The surface this binder covers is a sheet of β-strands on a bacterial protein, the DUF4440 domain-containing protein. Greasy and aromatic side chains lie there beside charged ones, so a binder must satisfy both.

The target's sequence: MKLTIFLAAGLFFVNSLFAQDNQKEIKDVLEAQRQAWNRGDIVHYMDGYWQSDSLVFIGRSGPHYGWSNTLENYKKSYPDKAAMGLLTFDVKEIRLLDTANAFVIGAWHLKRSKDEPHGYFTLLFRKTKQGWKIIADHSSSS

The binder is a nanobody, whose three loops (CDR1 to CDR3) do most of the touching. It is numbered sequentially along the chain.

The starting binder's sequence: QVQLQESGGGLVQAGGSLRLSCAASGSTSSIILMGWYRQAPGKQREFVAISFGGITLYAGSVKGRFTISRDNAKNTVYLQMNSLEPEDTAVYYCNVFTDDDDYWGQGTQVTVSA

A model of the two together, with the target as the first chain:
């Protein structure tokens, strides 16, 4: 009885720590992206994305594929720091699907001199050898 | 609002197959993700499969045996379950995520007998 109780408590505590570590790691990826964006560094913003031709970015015009294509689209849409503005995120949920996959729901907001674009994102994250990476991104504007 | 209608559960012998269906109706133009979760007695709900923007993901325990598919004209997601094992016994829940809300079905029981 007593030994079994200690083993059960130990297993529960270890599982809880792994979940907290994964959620923190995913939040850190998003925070690193926010910091890169806010210094005008789209190239390092792209470090949060899976560097693969199979990366999916879904916008209003439908899905687009590939890390390089996504980078070029960001450069076109945000050609200078004024267009990029100051980015904030509101992460609403990190849903750990298993130890290597997560579905993330949140809101983005840009503060610019003339406007404040904003919207929502849903992201599919996968834990790779290089850490957690976004493998699919569906983003909207309000 | 989105309403979900699940079907296809039941009792099957080990090694058998079942196909689950989940039809979404209502404000379905904003569906982003459709998927399946399951919950066995005394266990936490666990991810089984999702479809997101043409990407499919599977839990490791079902990969190679289960296939998620989607009929966008009918706003219906399917889970084809082959080579069923007793540990697949659970209530299976359909999940549909839209641009502003998260919807769950009532659940359908799948029982796999030895």
């Amino acid at each position: 009885m007593k030994l079994t109780i200690f083993l059960a408590a130990g297993l529960f505590f270890v599982n809880s720590l792994f979940a907290q570590d994964n959620q923190k790691e995913i939040k850190d990826v998003l925070e690193a992206q926010r910091q890169a964006w806010n210094r005008g560094d789209i190239v390092h913003y792209m470090d949060g994305y899976w560097q693969s031709d199979s990366l999916v970015f879904i916008g209003r015009s439908g899905p687009h594929y590939g890390w390089s294509n996504t980078l070029e689209n960001y450069k076109k849409s945000y050609p200078d720091k004024a267009a990029m503005g100051l980015l904030t995120f509101d992460v609403k949920e990190i849903r750990l699907l298993d130890t290597a996959n997560a579905f993330v729901i949140g809101a983005w907001h840009l503060k610019r001199s003339k406007d404040e674009p904003h919207g929502y994102f849903t992201l599919l994250f996968r834990k790779t050898k290089q850490g957690w990476k976004i493998i699919a991104d569906h983003s909207s504007s309000s | 609002q989105v309403q979900l209608q699940e079907s296809g559960g039941g009792l099957v012998q080990a090694g058998g197959s079942l196909r689950l269906s989940c039809a979404a109706s209502g404000s379905t133009s904003s569906i982003i993700l459709m998927g399946w979760y399951r919950q066995a007695p005394g266990k936490q709900r666990e991810f089984v499969a999702i479809s997101f923007g043409g990407i499919t993901l599977y839990a490791g325990s079902v990969k190679g045996r289960f296939t998620i598919s989607r009929d966008n004209a009918k706003n219906t997601v399917y889970l084809q379950m082959n080579s069923l094992e007793p540990e697949d016994t659970a209530v299976y829940y359909c999940n549909v995520f839209t641009d502003d809300d998260d919807y769950w079905g009532q659940g359908t029981q799948v029982t796999v007998s030895a």

On the target, V56, I58, L97, F103, I105, T122, L124 and A136 offer mostly apolar ground, while E93, R95 and H138 add charge and polarity. The starting binder meets them with I32 and L33 from CDR1, F52, I55 and L57 from CDR2, and F97 from CDR3, while its D102 forms a salt bridge with the target's R95. Every structure here is a computer model, and every verdict on binding is read from such models, not from an experiment. Each mutant is compared with the running best, which changes only when a mutant beats it.

Problem: L33 sits in CDR1. What happens if this greasy residue becomes a small polar one, L33->S?

Solution: Predicted binding is weaker, and the starting design remains the running best. L33 packs against the target's F103, whereas S33 has no reliably modelled contact. Serine is probably too small and too polar to replace leucine beside an aromatic ring.

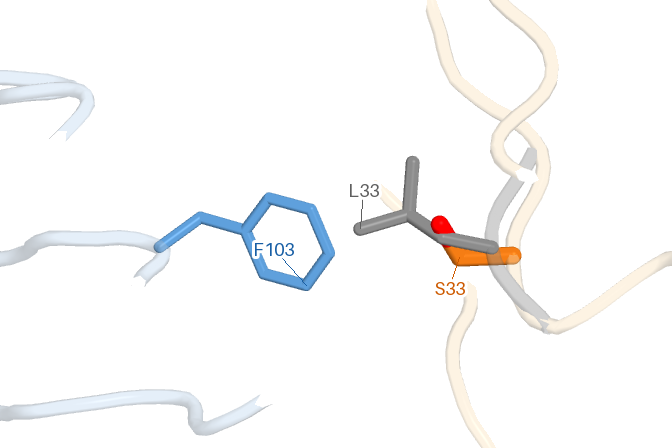
L33->S laid onto the earlier design's pose, near target residue F103, with the old side chain gray, the new one orange and the target's residues blue. Dashes in these pictures mark polar contacts in a single prediction; the description keeps to bonds found in a majority of the models.

Problem: Now take CDR1 and CDR2 together, L33->E/F52->Y. One replacement brings a negative charge, the other adds only a hydroxyl to an aromatic ring. Does the pair help?

Solution: The mutant underperforms the running best in silico and is dropped. L33 loses its packing on F103, and F52 its place against F103, T122, A136 and H138; neither newcomer is placed with confidence. A charge facing F103 is a likely problem, but the pair cannot show how much Y52 contributes.

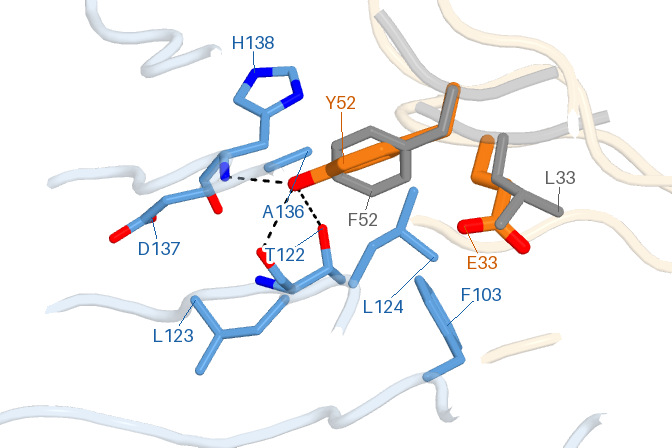
L33->E/F52->Y, shown with target residues F103, T122, L124, A136 and H138.

Problem: Can CDR2 gain by growing? Consider G53->I/L57->W, which adds bulk at two places in the loop.

Solution: The pair is predicted to impair binding, so the running best stands. G53 only grazes V56, I58 and Y65, while L57 packs on N101 and L124. In the mutant, neither I53 nor W57 has a dependable contact. The added bulk may not fit, though which replacement does the harm stays open.

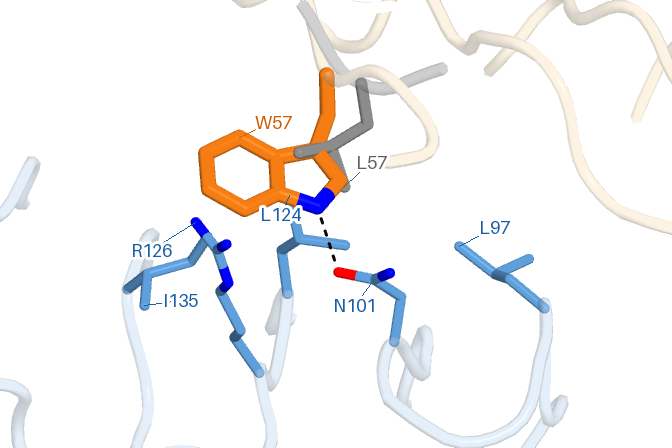
L57->W in CDR2, with target residues L97, N101, L124 and R126.

Problem: F52 is a large aromatic residue in CDR2. What does a long, positively charged chain do in its place, F52->K?

Solution: The modelled interaction gets weaker, and F52 is kept. Phenylalanine packs on F103, T122, A136 and H138; K52 has no contact the model can vouch for. Here the replacement stands alone, so the loss belongs to it. A charged amine is probably a poor substitute for a ring on this largely apolar patch.

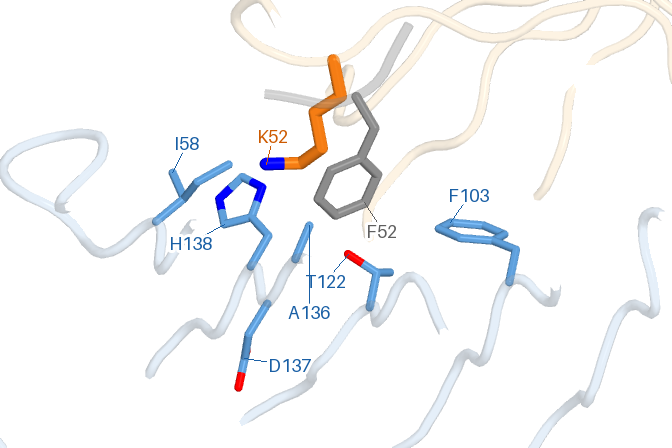
F52->K laid onto the earlier design's pose, with target residues F103, T122, A136 and H138.

Problem: Next comes G54->P/D102->E. The first swaps CDR2's most flexible residue for a rigid one; the second lengthens an acid in CDR3 while keeping its charge. What should we expect?

Solution: The mutant outperforms the running best in silico and takes its place, carrying both replacements forward. G54 has no steady contact, but P54 packs on V56, I58 and Y65. E102 keeps the salt bridge to R95. Elsewhere some packing is gained and some lost. Proline's apolar surface plausibly helps, but the two effects are not separated.

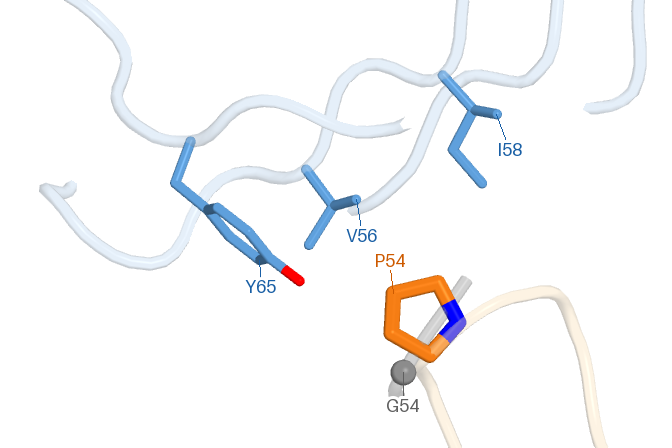
G54->P in CDR2, with target residues V56, I58 and Y65.

Problem: With P54 and E102 in place, what does F52->I/L57->D do? One replacement trades a ring for a branched aliphatic chain, the other a greasy residue for an acid.

Solution: Predicted binding is much weaker, and the mutant is discarded. F52 now packs on T122, L124, A136 and H138, and L57 on N101; confidence in both contacts vanishes. An acid suits a greasy position poorly, and isoleucine lacks the flat ring, but the share of each is unknown.

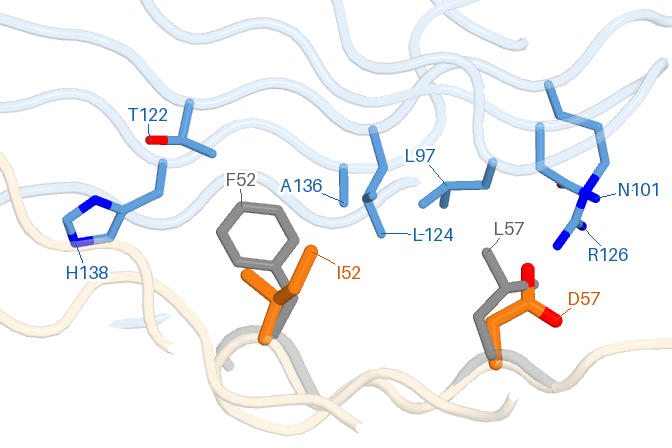
F52->I/L57->D laid onto the earlier design's pose, with target residues N101, T122, L124, A136 and H138.

Problem: Suppose L57 is cut back to nothing while CDR3's F97 grows into a larger aromatic, L57->G/F97->W. Does one make up for the other?

Solution: No: the pair is strongly deleterious in the prediction, and the running best is unchanged. L57's packing on N101 goes, as does F97's on E93, R95, F103 and I105, with no trusted pose for W97. Glycine has no side chain to pack, and tryptophan may be too big, but the blame cannot be divided.

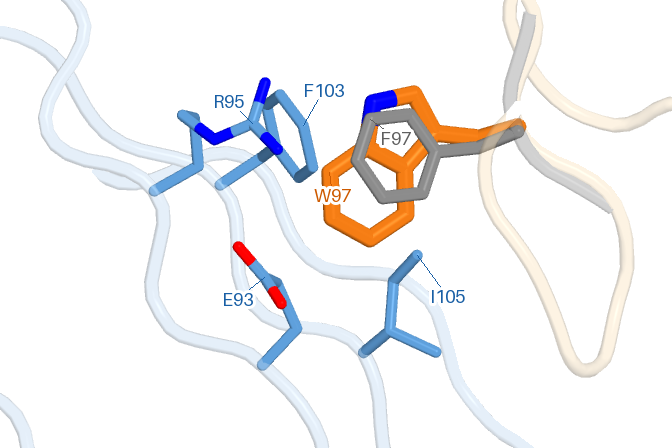
F97->W laid onto the earlier design's pose, with target residues E93, R95, F103 and I105.

Problem: CDR3 carries a run of aspartates. What if two of them are lengthened without changing their charge, D99->E/D100->E?

Solution: The pair is predicted to improve binding, and both replacements join the running best. D99 already packs on Y120; E99 keeps that and adds a hydrogen bond to S140. D100 has no steady contact, while E100 both packs on Y120 and hydrogen-bonds to it. The extra length probably lets the acids reach polar partners, at the cost of I55's packing on L124.

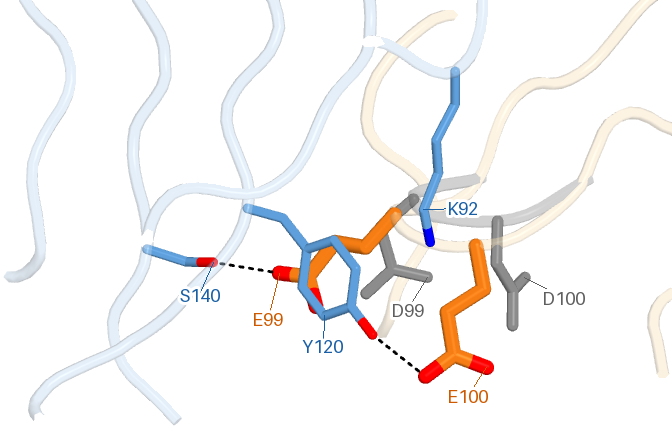
D99->E/D100->E in CDR3, with target residues K92, Y120 and S140.

Problem: P54 and F97 sit in different loops. What follows when one becomes a large aromatic and the other loses its side chain, P54->W/F97->G?

Solution: The modelled interaction gets far weaker, so neither replacement is kept. P54's packing on V56 and I58 disappears, as does F97's on E93, R95, F103 and I105. Removing the F97 ring leaves nothing to fill its place, a likely part of the loss; W54 may add to it.

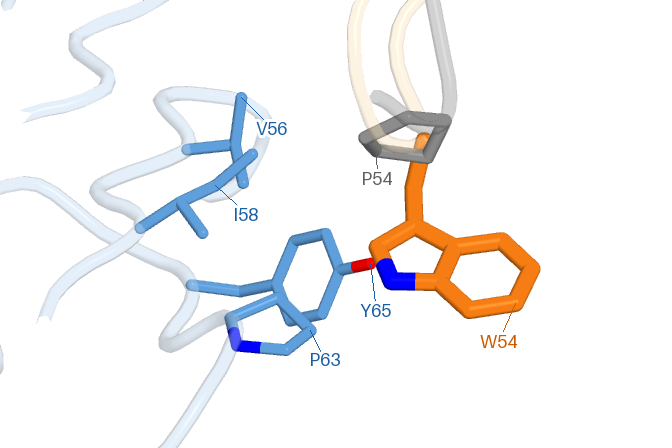
P54->W in CDR2, with target residues V56, I58, P63 and Y65.

Problem: Is it enough to stay greasy but get smaller? Try L33->A/F52->I.

Solution: It is not, for this pair: the mutant falls far below the running best in predicted binding. L33's contact with F103 and F52's with T122, L124, A136 and H138 both lose their confident placement. Both new side chains are smaller, so lost packing surface is a reasonable guess, shared between them in unknown proportion.

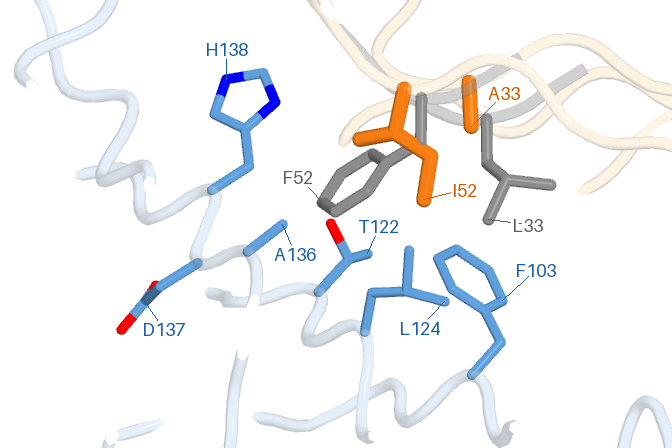
L33->A/F52->I, with target residues F103, T122, L124, A136 and H138.

Problem: I32, in CDR1, can be trimmed by a single carbon while staying branched and apolar. What does I32->V do?

Solution: This replacement is predicted to be beneficial, and V32 enters the running best. Its listed contacts are the same before and after, T122 and H138, so they do not explain the gain. All we can say is that the slightly smaller side chain is tolerated here, and favored by the model.

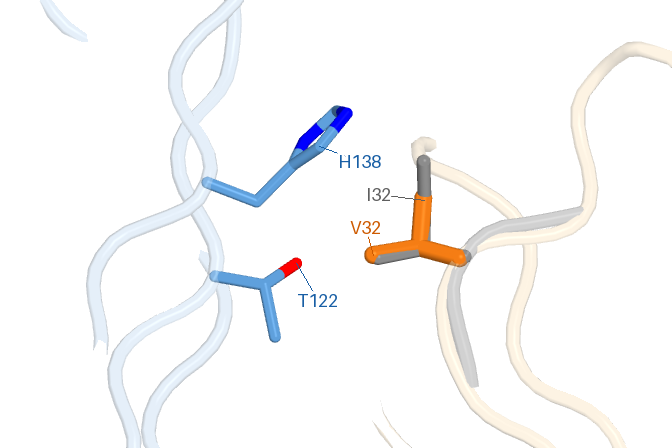
I32->V in CDR1, with target residues T122 and H138.

Problem: What if position 32 is made larger again, with a different shape, while CDR2's proline becomes aromatic, V32->L/P54->Y?

Solution: The mutant is predicted to bind much more weakly, and the running best holds. V32 gives up T122 and H138, and P54 gives up V56, I58 and P63, with no reliable contact in return. Larger side chains may crowd both places, but the test does not tell us which matters more.

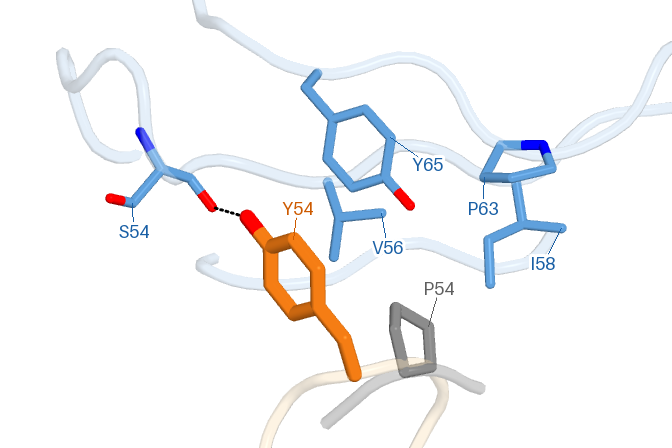
P54->Y in CDR2, with target residues V56, I58, P63 and Y65.

Problem: L33->R/F52->T puts a positive charge in CDR1 and a small, partly polar residue in CDR2. How does the surface respond?

Solution: Badly, by a wide margin in the prediction; the mutant is set aside. The packing of L33 on F103 and of F52 on T122, L124, A136 and H138 is no longer modelled with confidence. Charge at one position and lost size at the other both plausibly hurt.

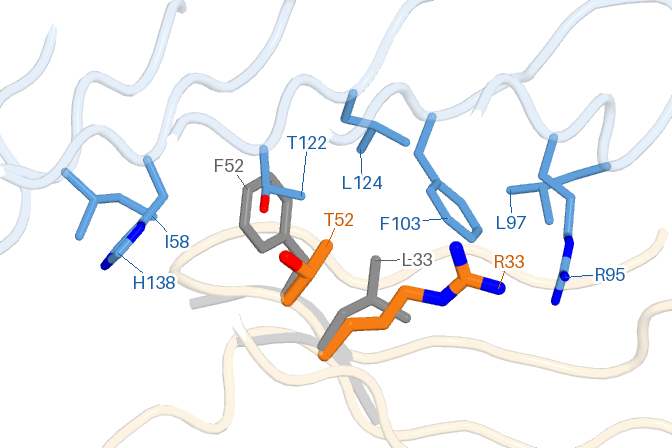
L33->R/F52->T laid onto the earlier design's pose, with target residues R95, F103, T122, L124 and H138.

Problem: Methionine is flexible and apolar. Can it serve in both CDR2 and CDR3, P54->M/E100->M?

Solution: Predicted binding drops sharply, and P54 and E100 stay. M54 merely brushes Y65, where P54 packs on V56, I58 and P63. M100 still packs on Y120 but lacks E100's hydrogen bond to it, as expected of a side chain without an acid group. Either loss could drive the result.

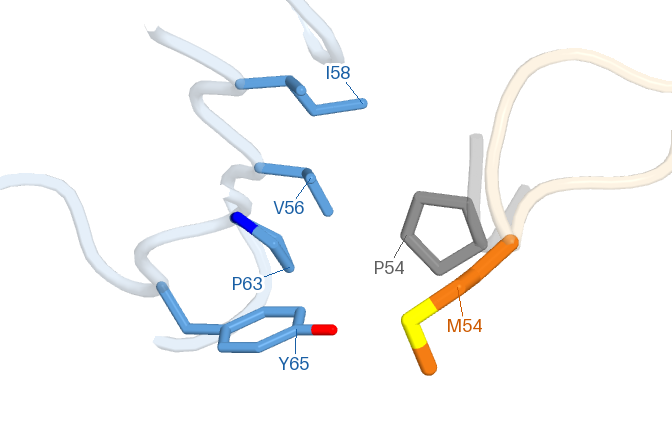
P54->M in CDR2, with target residues V56, I58, P63 and Y65.

Problem: Finally, L33->Y/E99->V sets an aromatic residue in CDR1 and an apolar one in place of a CDR3 acid. Is more greasy contact the answer?

Solution: The mutant is far worse than the running best in silico. Yet Y33 still packs on F103, and V99 touches Y120, F121 and H138. What goes is E99's hydrogen bond to S140, along with V32's contact with T122 and F97's with E93. Losing the acid's polar partner may matter, but these contacts do not fully account for so large a drop.

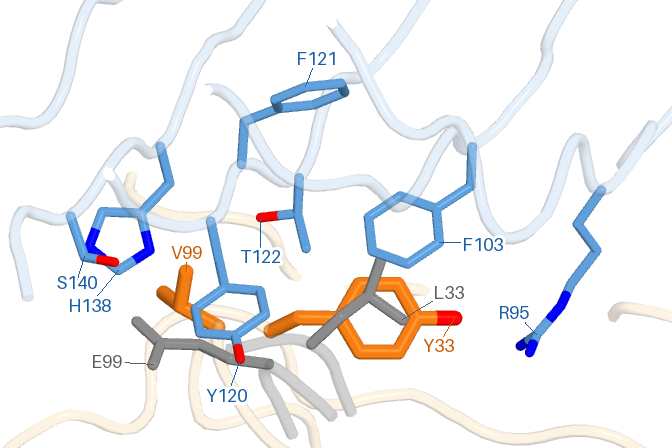
L33->Y/E99->V, with target residues F103, Y120, F121, H138 and S140.

The overall best is therefore the running best after I32->V. It carries I32->V, G54->P, D99->E, D100->E and D102->E, and is predicted to bind far better than the start.

The final binder's sequence: QVQLQESGGGLVQAGGSLRLSCAASGSTSSIVLMGWYRQAPGKQREFVAISFGPITLYAGSVKGRFTISRDNAKNTVYLQMNSLEPEDTAVYYCNVFTEEDEYWGQGTQVTVSA

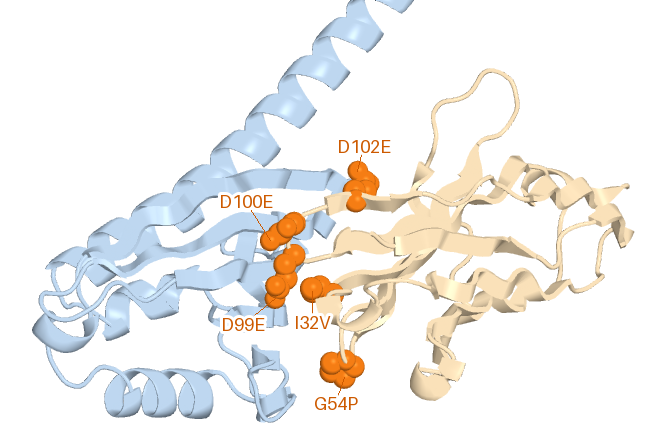
The whole final complex, with the target pale blue, the binder pale orange and the changed side chains as orange spheres.

What does this target want, as far as the predictions go? They favor a greasy core: L33 on F103, F52 on T122, L124, A136 and H138, and F97 on E93, R95, F103 and I105. At position 33, serine alone does harm, and alanine, glutamate, arginine and tyrosine all appear in losing pairs. At 52, lysine alone does harm, and even tyrosine, isoleucine and threonine lose in company, so phenylalanine is the safe choice. Tryptophan and glycine at 97, and tryptophan, aspartate and glycine at 57, were tried only in pairs, so the case for keeping F97 and L57 is softer.

Around that core, compact apolar residues look best: valine at 32, and proline at 54 against V56, I58 and P63. Bulkier replacements for P54 lose, though always alongside another change. In CDR3, the predictions favor glutamate at 99, 100 and 102, near S140, Y120 and R95 respectively. Avoid trading those acids for greasy side chains, or putting charge into the core; the second warning is the firmer, since F52->K fails on its own.